Interviewer: What is the target?

Designer: An ABM domain-containing protein from Meira miltonrushii, possibly just one domain of it. The site spans a loop near its N-terminus, a helical stretch and neighbouring strands.

Interviewer: The target sequence is: MSLGPNFLGKTPGPDSGPFSAVANITAKSESDLKEIMPLLLAVQKNANSNNEPDCTEYKVIQAHDDPLAIVVYEQYNSADALSFHYNQEDFQKFAKAAGEKTSVAHLRFYKHITQ

The starting binder is a nanobody, numbered sequentially along its chain rather than by an antibody scheme: QVQLQESGGGLVQAGGSLRLSCAASGSTDNIFAIGWYRQAPGKEREFVAGILNAIYTDYADSVKGRFTISRDNAKNTVYLQMNSLKPEDTAVYYCAVKKLASGGGFDFYEENMEYWGQGTQVTVSS

The two are predicted to dock like this:
């Protein structure tokens, strides 16, 4: 049986509990960034609101040395919370616009280190 | 019900390029992941590249820097640009799709992919 690769590492399963995600997104150009950033900030606003009660952190940050390079730090209580986030209208709008306007878009999931 | 139509395979010399296409039709709402897999004779099928949520991409280590997955928003089509091809890239290439479902399972394991294309042969000669 082939187990296949994990997408950017193994994804959280239904029993994972809280975990983080880090997205590395680089826009192709300054004009592309200007088009997608308002959409990404709308995603951030919704994710930090009562509309996504199980998204516990969503923070868009920009590299000091490359204005086109963006990181999004995200936290979720469960895999269901992540699935709910991806179904949000603001996220779908952002993803459709960003798919042609980014040169890098990598995603990795992180477990939280405990005792 | 999603139907997948692959195209763009063929014979190419080592160092050359090919562009594979995967066109999705039918009930294409909620497509979550699209992946390219390949199977060489006598080997297990392996992940090549994938795109998650139309935006996030990942690649097998063996193809990083040479292959690029991309999407055409207007055509429900995903492309695999294959550059600097090597004889080791000779395989049948398949595209596969998974729809978004609650409960997790956001990976490219082939047992988790729901719909598969018929495959297209890529042959790289030395």
């Amino acid at each position: 049986m082939s187990l296949g690769p994990n997408f950017l590492g193994k994804t959280p399963g239904p029993d994972s509990g809280p975990f983080s995600a880090v997205a590395n997104i680089t826009a192709k150009s300054e004009s592309d960034l200007k088009e997608i950033m308002p959409l990404l900030l709308a995603v951030q606003k919704n994710a930090n609101s009562n509309n996504e009660p199980d998204c516990t952190e969503y923070k868009v940050i920009q590299a000091h040395d490359d204005p086109l390079a963006i990181v999004v730090y995200e936290q979720y209580n469960s895999a269901d919370a992540l699935s709910f986030h991806y179904n949000q209208e603001d996220f779908q709008k952002f993803a459709k616009a960003a798919g042609e306007k980014t040169s890098v878009a990598h995603l990795r999931f992180y477990k939280h280190i405990t005792q | 019900q999603v139907q997948l139509q692959e195209s763009g395979g063929g014979l190419v010399q080592a160092g050359g390029s090919l562009r594979l296409s995967c066109a999705a039709s039918g009930s294409t709402d909620n497509i979550f992941a699209i992946g390219w897999y390949r199977q060489a004779p006598g080997k297990e099928r392996e992940f090549v590249a994938g795109i998650l949520n139309a935006i996030y991409t990942d690649y097998a280590d063996s193809v990083k820097g040479r292959f690029t997955i991309s999407r055409d928003n207007a055509k429900n089509t995903v492309y695999l640009q294959m550059n600097s091809l090597k004889p080791e890239d000779t395989a049948v290439y398949y595209c596969a799709v998974k729809k978004l479902a609650s409960g997790g399972g956001f990976d490219f394991y082939e047992e988790n992919m729901e719909y598969w294309g018929q495959g297209t042969q890529v042959t790289v000669s030395s």

What do the results rest on?

Designer: Every structure, and every gain, loss or tie in binding, is computed rather than measured. Each variant is compared with the baseline, the best design so far.

Interviewer: What happens with N30L in CDR1 and Y56Q in CDR2?

Designer: Predicted affinity decreases sharply, and no reliable pose emerges. Binder N30 has no consistent contact in the baseline, whereas Y56 lies against target A23, I25, A105 and L107. Glutamine probably covers that nonpolar strand surface poorly, though the paired changes cannot be separated.

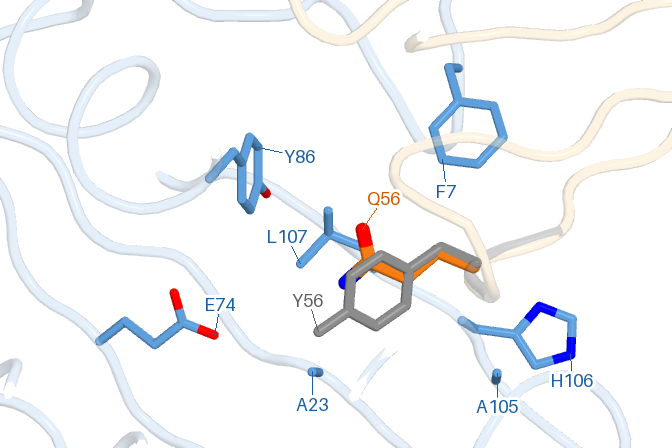
Y56Q, laid onto the earlier pose near target A23, A105 and L107, with the old side chain gray, the new one orange and target residues blue. These views use one predicted model apiece and draw its polar contacts as dashes; the discussion ignores those that don't recur across predictions.

Interviewer: And Y56N with Y109F in CDR3?

Designer: This variant is predicted to bind far worse and cannot be placed with confidence. Asparagine removes the ring at 56. Binder Y109 rests on target G4, P5 and N6 and hydrogen-bonds to K10; phenylalanine keeps its ring but lacks the hydroxyl. Either loss could matter.

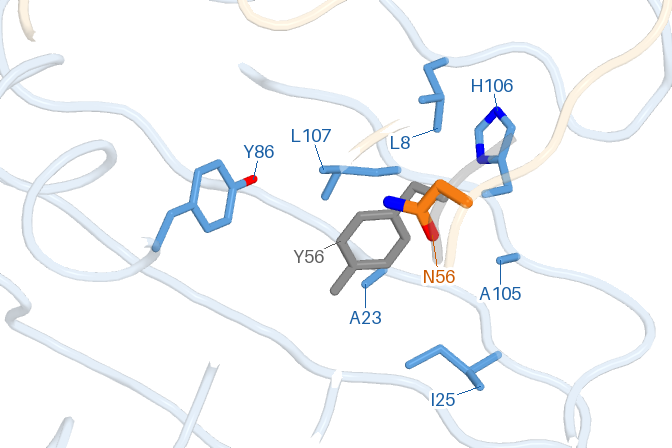
Y56N with target A23, I25, A105 and L107.

Interviewer: What about Y56T and Y109T?

Designer: The modelled interface deteriorates severely, again with no dependable pose. Threonine is much shorter than tyrosine, so it plausibly falls short of the target's strands at 56, its N-terminal loop at 109, or both.

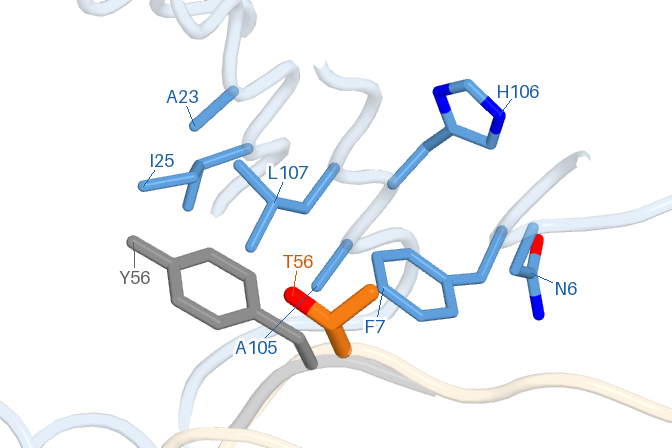
Y56T beside target A23, I25, A105 and L107.

Interviewer: How does E111Q in CDR3 fare?

Designer: Predicted affinity is much lower, and the pose becomes uncertain. The change removes a negative charge while keeping roughly the same shape. Binder E111 has no persistent contact with the target, so the contacts do not explain this.

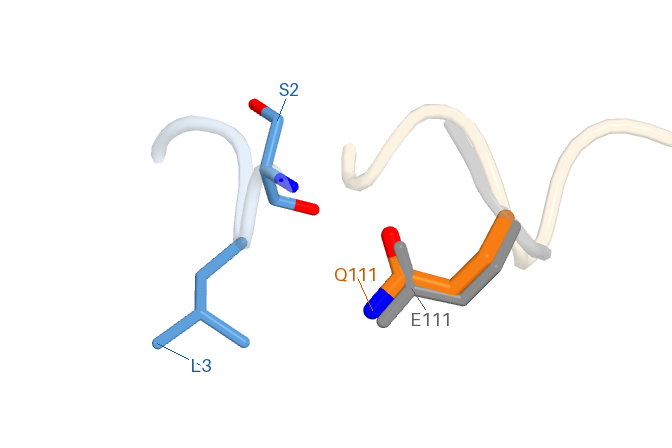
E111Q, laid onto the earlier pose, with target S2 and L3.

Interviewer: What does L52T in CDR2 do?

Designer: It is predicted to weaken binding greatly, leaving no trustworthy pose. In the baseline, binder L52 sits against target F7. As this is the only change, I infer that the aromatic ring is better served by leucine's nonpolar reach than by a short, partly polar threonine.

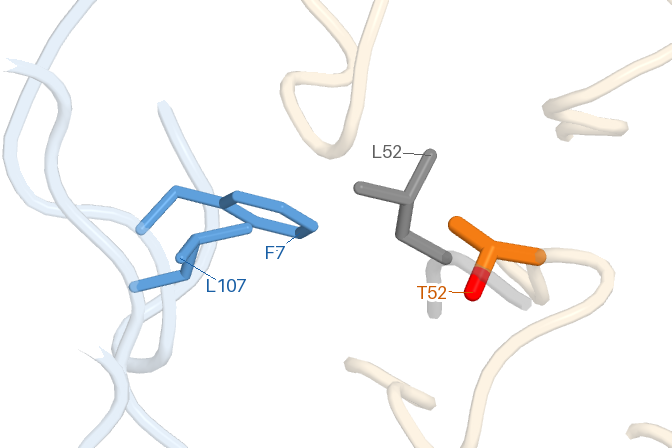
L52T next to target F7 and L107.

Interviewer: And S102G with D107N, both in CDR3?

Designer: The pair is predicted to bind worse. Binder residue 102 goes from no regular contact to grazing target S83, while 107 loses its packing on T11. Elsewhere, binder Y56 gains target H106 and N73 stops packing against E100. The lost contact or a floppier loop could be responsible.

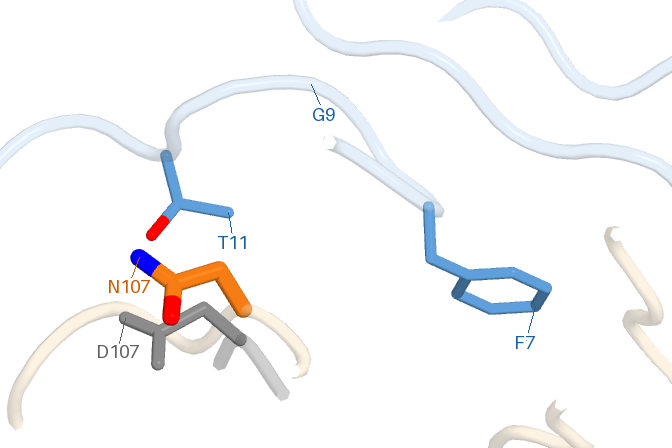
D107N with target F7, G9 and T11.

Interviewer: What comes of I55W and D58V in CDR2?

Designer: Predicted affinity decreases steeply, and the binder finds no convincing pose. Its I55 normally nestles against target F94, A95 and A98, where tryptophan may be too bulky. Its D58 touches target F7 and L8 and hydrogen-bonds to the L8 backbone, which valine's side chain cannot do. This variant alone cannot assign blame.

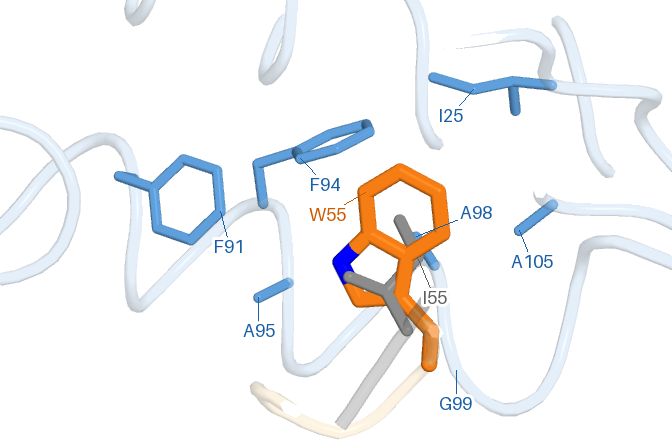
I55W among target F91, F94, A95 and A98.

Interviewer: What about G104N in CDR3?

Designer: Predicted affinity is essentially unchanged. The glycine only brushes target D80, and asparagine makes no lasting contact, so there seems little to lose here. Binder N73 also stops packing on target E100, at no evident cost. The baseline stays.

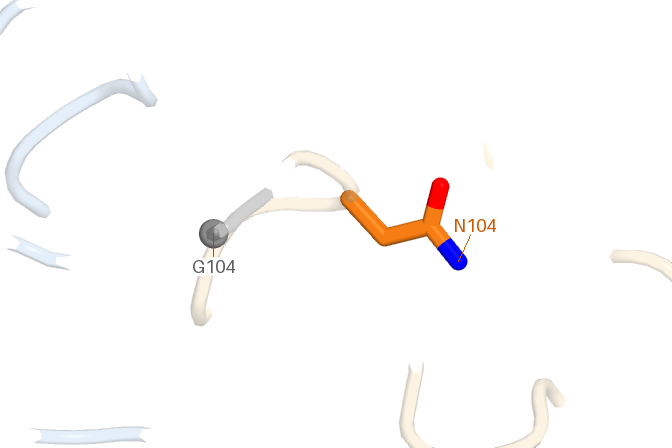
G104N, with the old binder laid onto the new pose and no target residue near enough to draw.

Interviewer: And D58L by itself?

Designer: Predicted affinity is lower. Leucine still lies against target F7 and L8, and binder Y56 picks up H106, but the hydrogen bond to the L8 backbone disappears. Leucine's packing apparently does not make up for what aspartate offers in this baseline.

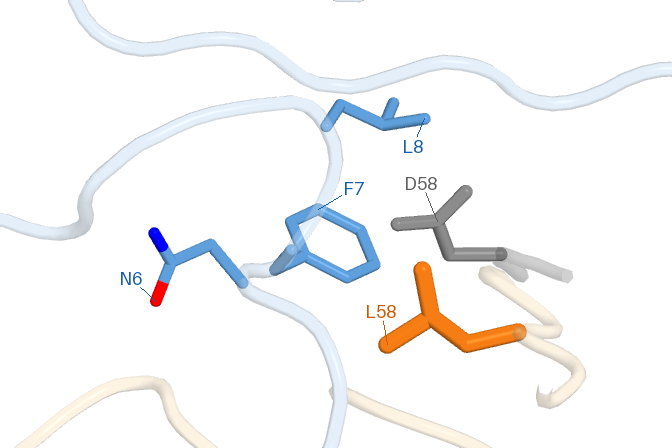
D58L alongside target N6, F7 and L8.

Interviewer: How does S102P do?

Designer: The modelled interface improves, and this becomes the baseline. Where serine has no stable contact, proline lightly touches target D80 and S83. Binder L100 shifts from target N87 to S83, while Y56 loses I25 and N73 its packing on E100. Proline restricts the backbone, so it may hold CDR3 in a shape that suits the helix.

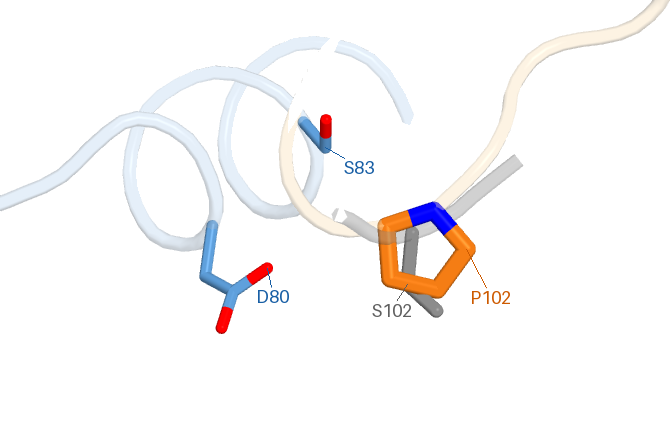
S102P near target D80 and S83.

Interviewer: From there, what about D58N and D107S?

Designer: Together they are predicted to weaken binding. Both binder aspartates make only glancing contacts in this baseline, D58 with target F7 and D107 with T11. N58 hydrogen-bonds to the target's G9 backbone, and S107 meets K10. Despite further gains, binder I55 loses target A95, L100 loses S83, and A101 loses its backbone hydrogen bond to S83. Those losses on the helices may outweigh the new contacts.

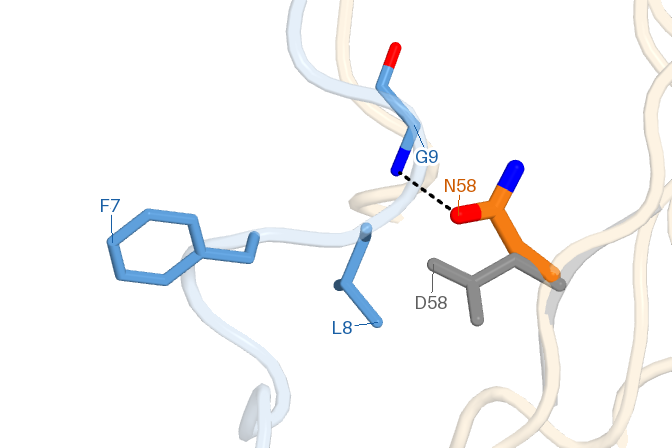
D58N with target F7, L8 and G9.

Interviewer: And Y56A with G103E in CDR3?

Designer: The modelled interface deteriorates greatly, and the pose shifts. Binder Y56 covers target A23, A105 and L107, but alanine touches only F7. Binder G103 hydrogen-bonds through its backbone to target D80, whereas glutamate puts a negative charge beside that aspartate. Lost packing and repulsion are both plausible causes.

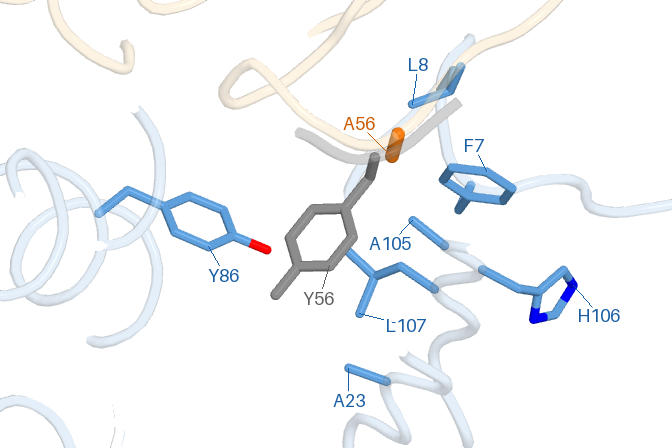
Y56A with target F7, A23, A105 and L107.

Interviewer: What happens with F32L in CDR1 and T57K in CDR2?

Designer: Predicted affinity increases, and both changes are carried forward. Lysine keeps the backbone-to-backbone hydrogen bond between binder 57 and target A105 and adds a salt bridge to E100. Binder F32 packs against target Y86, which leucine scarcely reaches, and L100 regains N87. The charge pair is an appealing explanation, but neither change is tested alone.

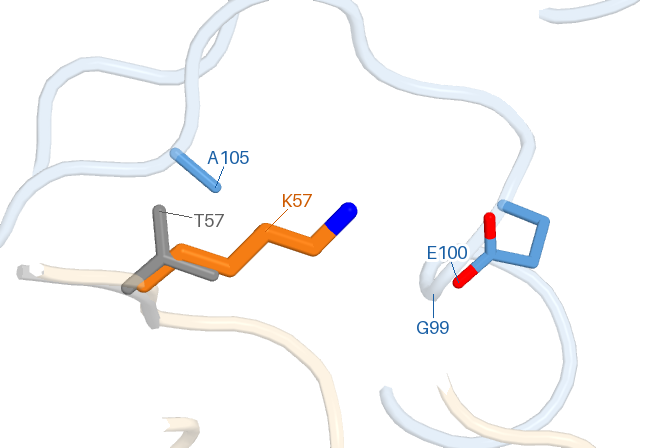
T57K beside target G99, E100 and A105.

Interviewer: What about P102G and G103R?

Designer: That variant is predicted to bind worse. Neither new residue holds a contact, so proline's light touch on target D80 and S83 goes, along with the G103 backbone bond to D80. Binder L100 and A101 also let go of S83, although D107 gains T11. Arginine forms no salt bridge with D80, and the altered turn may simply fit the helix less well.

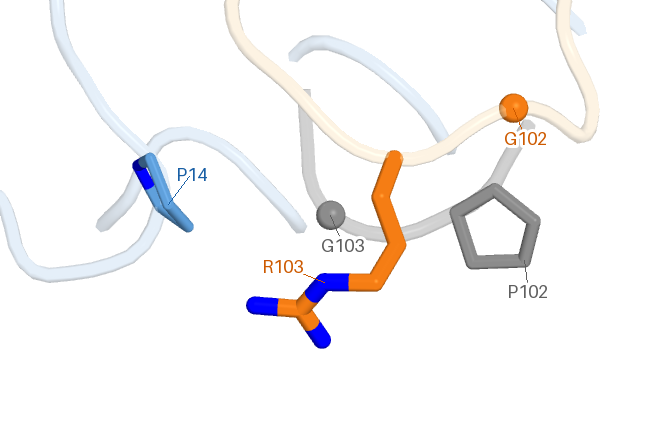
P102G and G103R near target P14, with the old binder laid onto the new pose.

Interviewer: How does F106V in CDR3 fare?

Designer: Predicted affinity is far lower. Binder F106 reaches target A79, L82, S83, Y86 and F109. Valine keeps the backbone hydrogen bond to T11 and packs against T11, Y86 and F109, but loses A79, L82 and S83. This largely nonpolar pocket appears to need a big side chain to fill it.

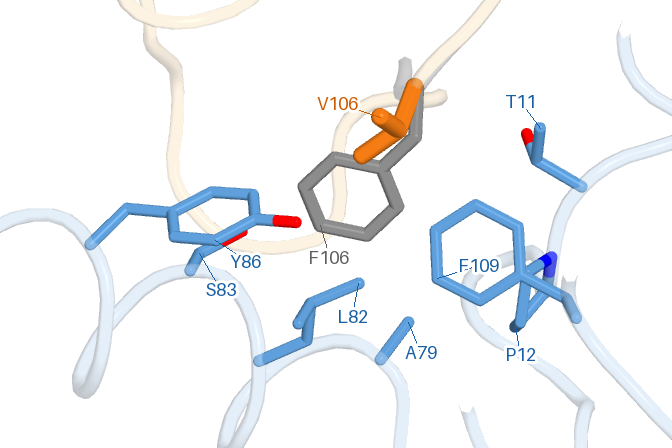
F106V among target T11, A79, L82, S83, Y86 and F109.

Interviewer: And N53L in CDR2 with Y109D?

Designer: Predicted affinity decreases. Binder 53 lies against target Y86 and F91 with either side chain. In this baseline Y109 packs on target L8 and hydrogen-bonds to the L8 and G9 backbone, and aspartate retains none of that. Binder F106 also loses target A79, while A54 gains A95. I suspect the missing tyrosine, without being able to clear leucine.

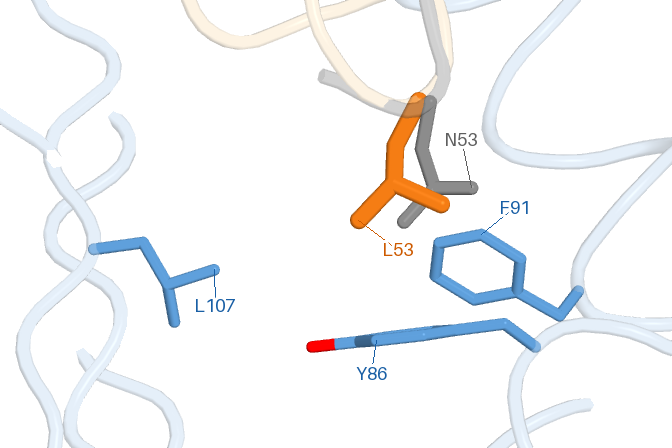
N53L with target Y86, F91 and L107.

Interviewer: What does D58V do on its own?

Designer: Predicted affinity is about the same, so the baseline stays. Here aspartate touches target N6 and hydrogen-bonds to the F7 backbone. Valine packs on F7 instead, and binder K57 gains a hydrogen bond to the target's G99 backbone. Aspartate's bond therefore looks replaceable. That casts suspicion on I55W in the earlier pairing, though the baseline differs.

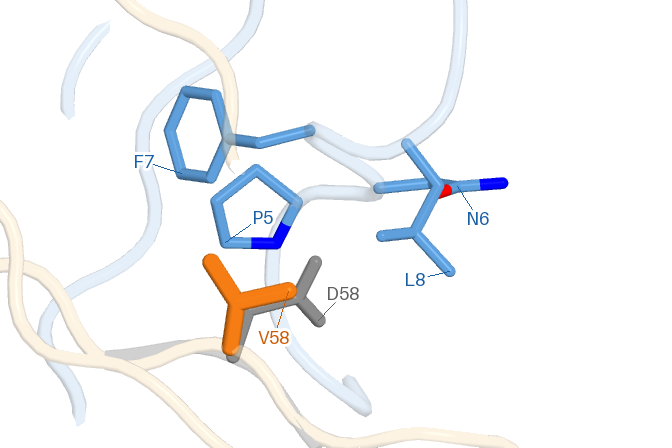
D58V with target P5, N6, F7 and L8.

Interviewer: And D58F?

Designer: It is predicted to weaken binding. Phenylalanine trades the N6 contact and F7 backbone bond for packing on target F7 and L107, and framework F47 also meets F7. Since valine is tolerated while leucine and phenylalanine fare worse, larger nonpolar groups may fit poorly here, although the contacts show no clear cause.

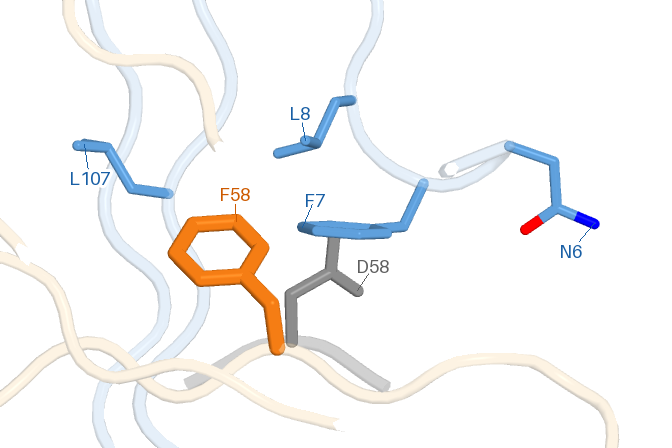
D58F beside target N6, F7, L8 and L107.

Interviewer: Which design comes out best overall?

Designer: The one carrying F32L, T57K and S102P. It is predicted to bind far better than the start, with a confidently modelled interface. Its sequence is: QVQLQESGGGLVQAGGSLRLSCAASGSTDNILAIGWYRQAPGKEREFVAGILNAIYKDYADSVKGRFTISRDNAKNTVYLQMNSLKPEDTAVYYCAVKKLAPGGGFDFYEENMEYWGQGTQVTVSS

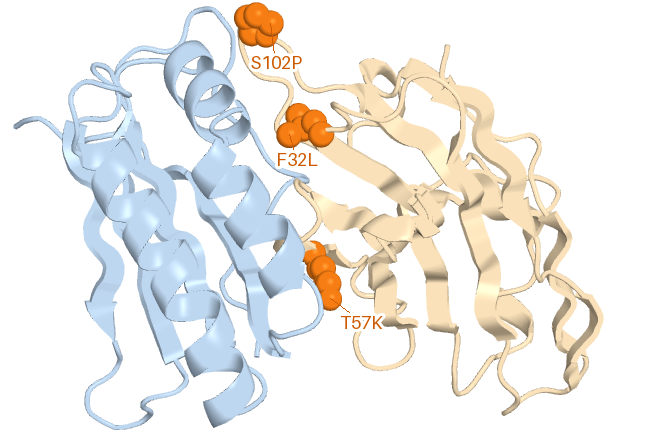
The whole final complex, with the target pale blue, the binder pale orange and the side chains that differ from the start as orange spheres.

Interviewer: What does this target want from a binder?

Designer: The predictions favor a large aromatic at binder 106, filling the pocket around target L82, Y86 and F109, and leucine at 52 against target F7. They also favor keeping Y56 on the strands, Y109 on the N-terminal loop and I55 against target F94, though those are only changed in pairs.

In CDR3, they favor proline at 102, with the backbones of A101 and G103 bonding to target S83 and D80. Lysine at 57, introduced alongside L32, supplies a charge partner for target E100. Position 58 accepts aspartate or valine, and 104 tolerates asparagine.

They argue against shrinking the nonpolar anchors, putting leucine or phenylalanine at 58 and, less certainly, placing tryptophan at 55 or a negative charge near target D80. They also favor keeping binder E111, even though no contact accounts for its importance.